# Side-chain changes in a minibinder against a Runella collagen-like protein

The surface that the binder covered on this collagen-like protein from Runella was built around strands bearing phenylalanines and arginines. Beside them lay a helix near the C-terminus and a largely nonpolar N-terminal stretch. The starting minibinder had 67 residues and five strands, the first of which paired with a target strand through backbone hydrogen bonds.

Target sequence: MNTQSIFRTAVAAMLLTSSLLFTQCQGPQGEPGPQGEKGATGDTGATGPKGETGTANVIQVTWQKASDRTDRSSPKYILPSGITLKNSFVAVYITVNSVWWLPLPYDYTSGISAEYLGHYNFFFRESENVIYLRARRLNATGNIDNVYDVGMRAIIVPASILRNGRYSAEFWQDYKTVQKAFNLPD

Starting binder: EIELNSTKTLVKLKTGKLVYLKVEVDVTDKTPEIEEVEVEVEGEKVIVTIEKDEDNEILVTAEVKEN

All structures and binding outcomes here were computed, and none was measured. Each design was made from, and compared with, the best one so far, called the parent. Target residues are labelled as such; all others belong to the binder.

## 1. L21I+D26E

The modelled interface deteriorated sharply. On strand 2, L21 had grazed target A13, whereas I21 made no lasting contact, and neither acid at position 26 engaged the target. The binder adopted a different pose, which these sparse contacts did not explain.

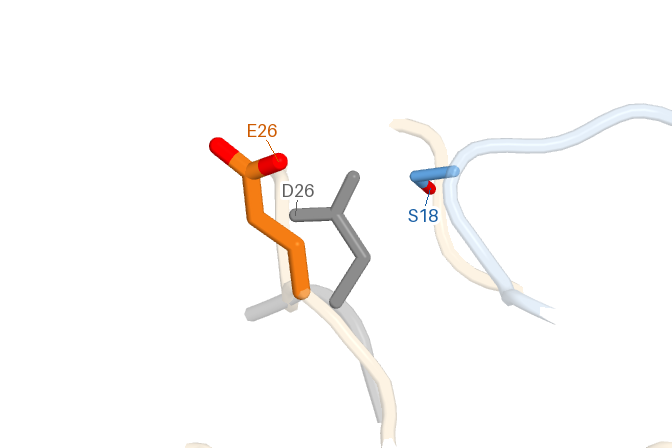
D26E near target S18, with the old binder laid onto the new pose (old side chain gray, new orange, target blue). In every panel, a dashed line is a polar contact in that particular model; a bond that most other predictions lack is treated as absent in the text.

## 2. N5Y+K22F

This design came out ahead in the prediction and became the parent. Like the asparagine before it, Y5 on strand 1 lay against target F123 and R125 and hydrogen-bonded to the arginine. On strand 2, a lysine that had hardly reached the target gave way to a ring resting on target M14 and F89. Covering this nonpolar patch may have helped, although neither change was tested alone.

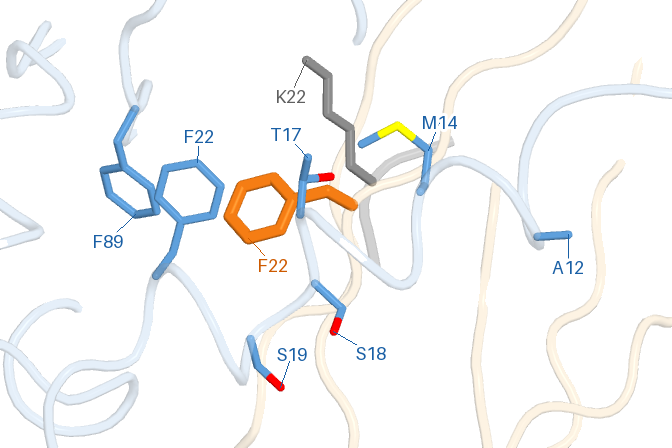
K22F with target A12, M14 and F89.

## 3. E3F+L18M+E42R

The prediction put this design far behind, with no reliable pose. It removed the salt bridge from loop residue E3 to target R125 and replaced a leucine that had leaned on target helix residues E170 and Q173. E42 had made no lasting contact.

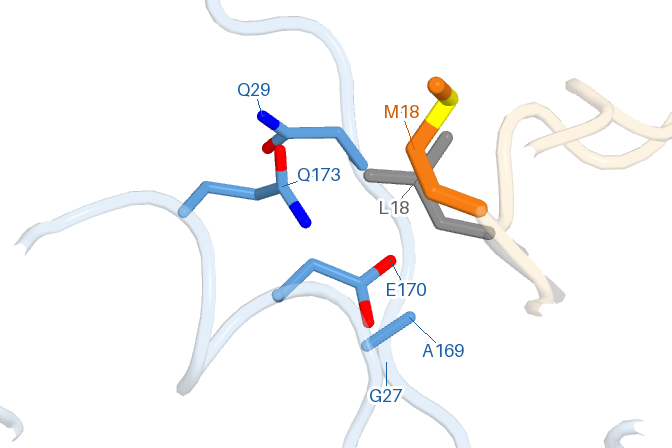
L18M laid onto the parent's pose, near target A169, E170 and Q173.

## 4. L10K+E57D+L59Y

These changes were predicted to weaken binding greatly. K10 added hydrogen bonds to target Q173 and the backbone of target P105, as did Y59 to target R134 and N143. The shorter D57, on strand 5, kept its salt bridge to target R134 but lost target S73, S74 and F123. The added bonds apparently could not offset the losses.

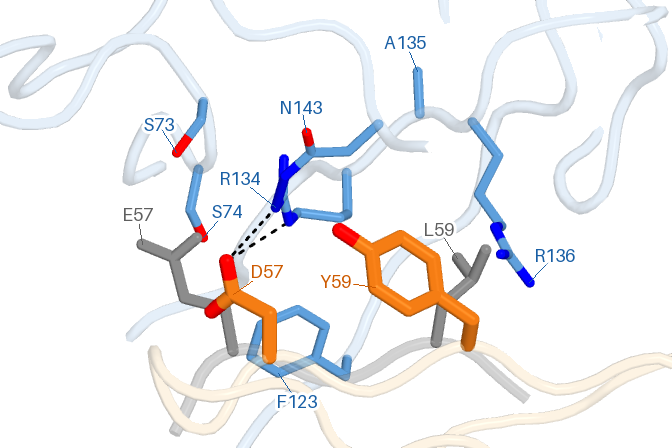
E57D+L59Y among target S73, S74, F123, R134 and N143.

## 5. L18P+F22V

The design fell far behind in the prediction. Proline has no backbone NH, and position 18 lost its backbone hydrogen bond with target E170. The smaller V22 reached target F89 but no longer target M14. Between them on strand 2, Y20 lost target F89 and Q173.

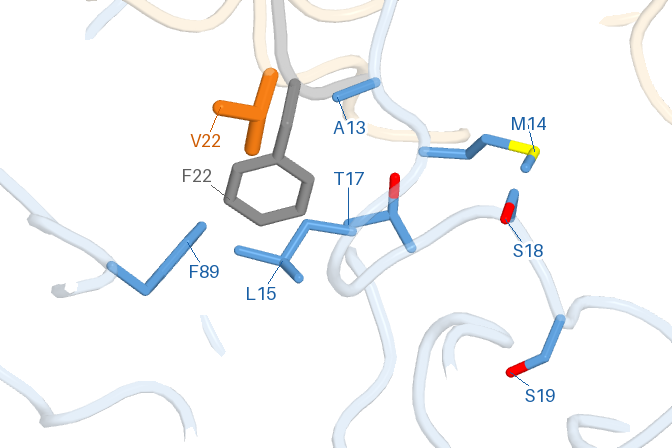
F22V beside target M14, L15 and F89.

## 6. Y5E+L18E+E57D

The modelled interface deteriorated. E5 formed salt bridges with target R125 and R134, but E18 exchanged the leucine's packing against the target helix for a hydrogen bond to target Q173. D57 again lost target S73, S74 and F123. These losses may have outweighed the new charge pairing.

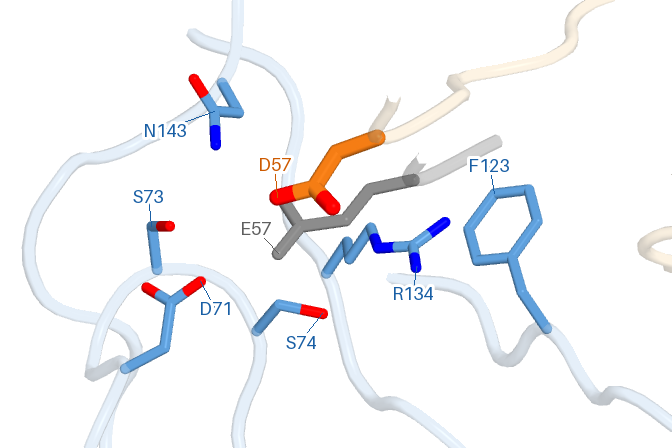
E57D with target D71, S73, S74, F123 and R134.

## 7. Y5E+V23Y+E57N

This combination was predicted to strengthen binding and became the parent. E5 again bridged target R125 and R134, while Y23 on strand 2 kept target V11 and added target L15. Neutral N57 gave up a salt bridge to target R134 but hydrogen-bonded to target D71, where E57 had placed two negative charges close together. Position 5 was plausibly the better home for an acid, though no change was isolated.

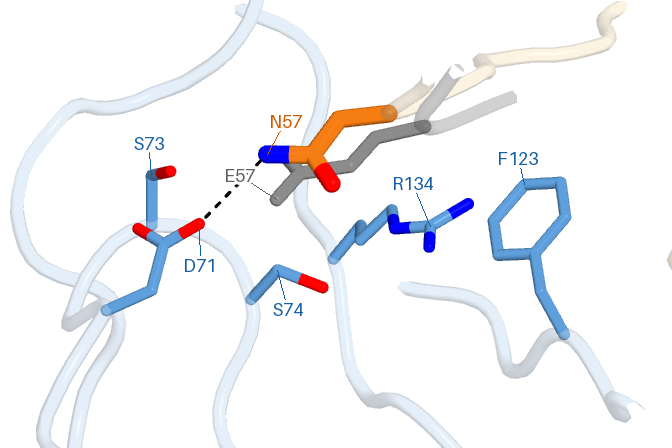
E57N near target D71 and R134.

## 8. E5F+K17R

The modelled interface deteriorated severely, leaving the pose uncertain. Phenylalanine could not supply E5's salt bridges to target R125 and R134. That seemed the likelier cause, since K17 had only brushed target Q26 and E170.

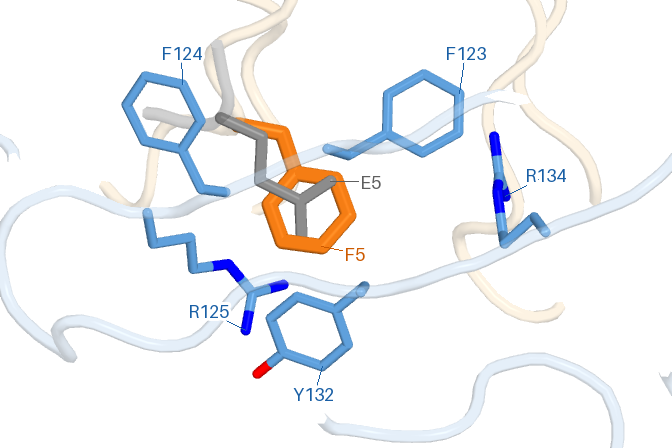
E5F with target F123, R125 and R134.

## 9. E5Y+Y23V+E33F

Predicted binding weakened greatly. Y5 hydrogen-bonded to target R125, but the salt bridges from this position were gone. V23 only skimmed target V11 and lost target L15, while position 33 on strand 3 moved from target I6 to target R8.

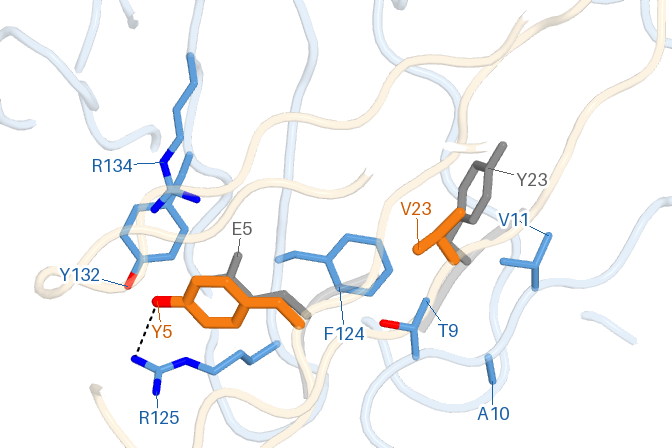
E5Y+Y23V with target V11, R125 and R134.

## 10. E3M+D53N+L59Q

This design came out far behind in the prediction and could not be placed with confidence. It removed E3's salt bridge to target R125 and hydrogen bond to target S127. It also put a polar amide where L59 had nestled against target R134, R136, G142 and N143. D53 had been peripheral.

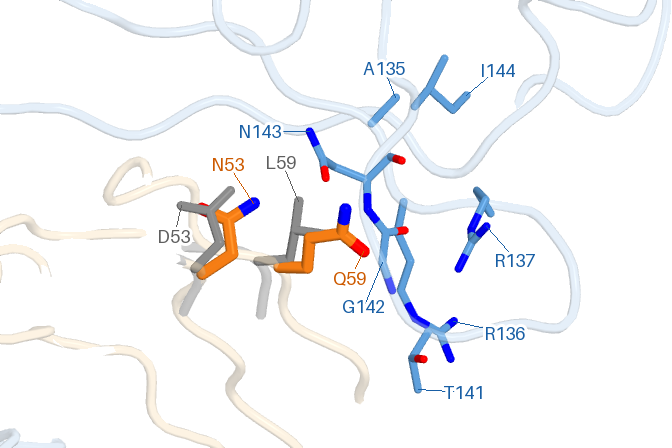
D53N+L59Q laid onto the parent's pose, near target R136, G142 and N143.

## 11. L18R+Y23W+E42Q

Binding was predicted to weaken sharply, and no dependable pose emerged. A long, charged arginine replaced the leucine against target E170 and Q173, and a bulkier ring replaced the tyrosine against target V11 and L15. Either might have fitted poorly; loop residue E42 had had no steady partner.

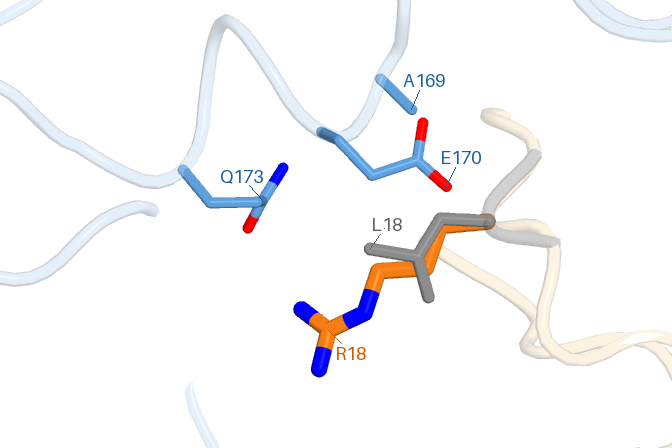
L18R laid onto the parent's pose, beside target A169, E170 and Q173.

## 12. K8N+L59F

The design finished about level in the prediction, so the parent stayed. N8 on strand 1 preserved the lysine's hydrogen bonds with target V90 and N121 and its contact with target F122, suggesting that the charge was dispensable. F59 gained target N121, F123 and A135 while giving up target G142 and N143.

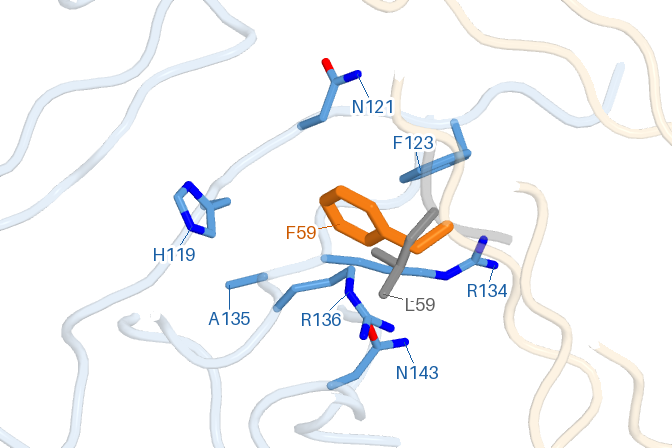
L59F among target N121, F123, R134 and R136.

## 13. Y20M+E35I+N56E

The modelled interface deteriorated markedly. M20 still lay against target F89, A169 and W172 but lacked the tyrosine's hydrogen bond to target Q173. I35 lost the glutamate's packing and hydrogen bond with target I6, and E56 found no lasting partner. The missing polar contacts may have mattered.

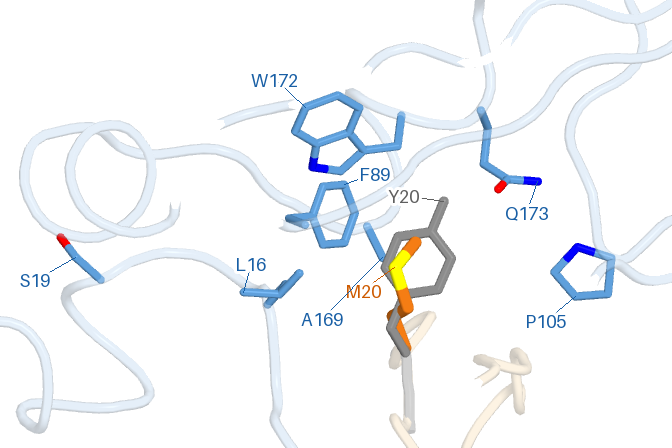
Y20M with target F89, A169, W172 and Q173.

## 14. E5P+E24L+V60L

These changes left the design far behind in the prediction, without a trustworthy pose. Proline removed the acid serving target R125 and R134, and may also have distorted strand 1. E24 had only grazed target A10 and V11, while V60 had rested on target F123.

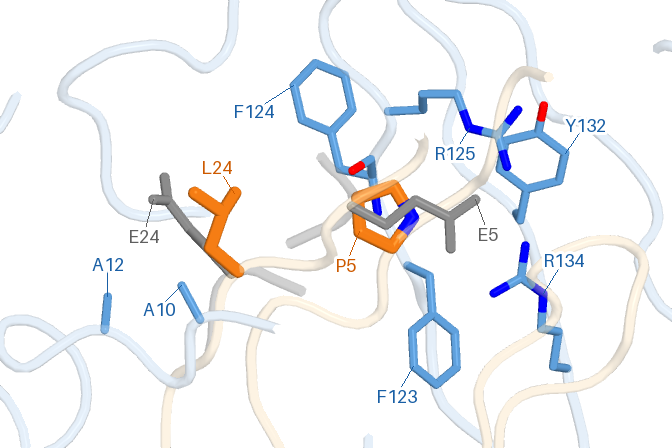
E5P+E24L laid onto the parent's pose, near target A10, R125 and R134.

## 15. K8N+Y23V+E33F

The modelled interface improved, and this design became the parent. N8 kept the lysine's contacts and added target M14. V23 held target V11 but released target L15. F33 left target I6 for target R8, whose flat, charged group suits an aromatic ring. As the pose shifted, Y20 also paired with the backbone of target M14.

Design 9 had shared Y23V+E33F, so the contrast pointed to keeping E5, adding N8, or both.

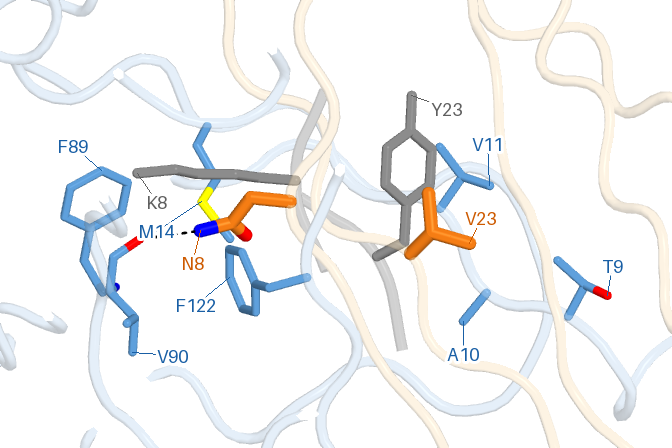
K8N+Y23V with target V11, M14, V90 and F122.

## 16. E3K+F33E+L59Y

The design came out behind in the prediction. Reversing the charge at position 3 ended its contacts with target R125 and S127, and E33 let go of target R8. Y59 gained a hydrogen bond to target N143 but lost target G142.

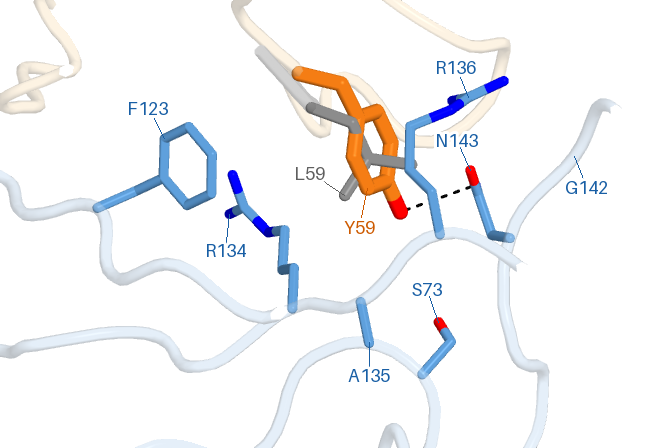
L59Y beside target R134, R136, G142 and N143.

## 17. E5M+F22M

This pair was predicted to weaken binding substantially. M5 lay along target F123, F124 and R125 but could form no salt bridges. M22 touched target F89 instead of target M14 and lost the backbone pairing with target A12. Y20 also came away from target M14, suggesting that strand 2 had loosened.

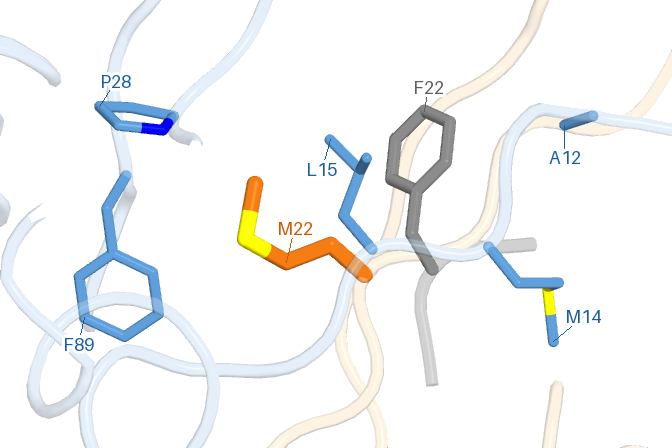
F22M near target A12, M14 and F89.

## The resulting binder

Design 15 was the best overall and came out far ahead of the start, with a confidently predicted interface. It carried N5E+K8N+K22F+E33F+E57N; position 23 had returned to valine.

Final binder: EIELESTNTLVKLKTGKLVYLFVEVDVTDKTPFIEEVEVEVEGEKVIVTIEKDEDNNILVTAEVKEN

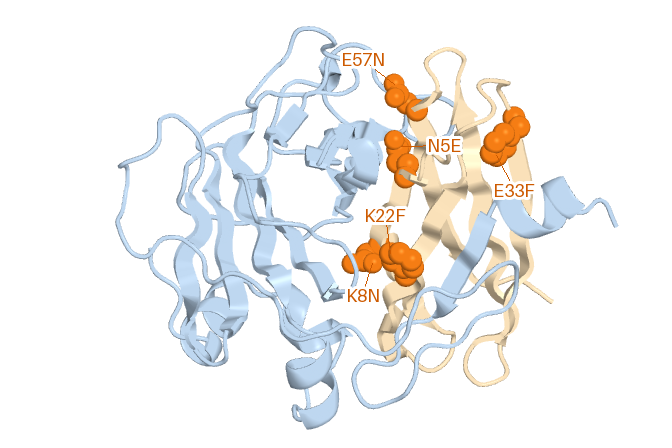
The final complex, with the target pale blue, the binder pale orange and side chains differing from the start as orange spheres.

## What the predictions favored

The predictions favored backbone pairing along two binder strands: strand 1 with target F124 and E126, and strand 2 with target R8, A10, A12 and M14.

Around target R125 and R134, they favored glutamates at binder positions 3 and 5, with a neutral amide at 57. The preferred packing came from leucines at 18 and 59, phenylalanine at 22 against target M14, and tyrosine at 20, which combined nonpolar contact with a hydrogen bond to target Q173. N8, V23 and F33 worked as a set in the model, with E5 present.

The changes to avoid were removing the acids at 3 and 5, putting proline in the paired strands, placing a charge at 18, shortening 57 to aspartate, and replacing the rings at 20 and 22. Every design combined changes, so these preferences for single positions remained inferences.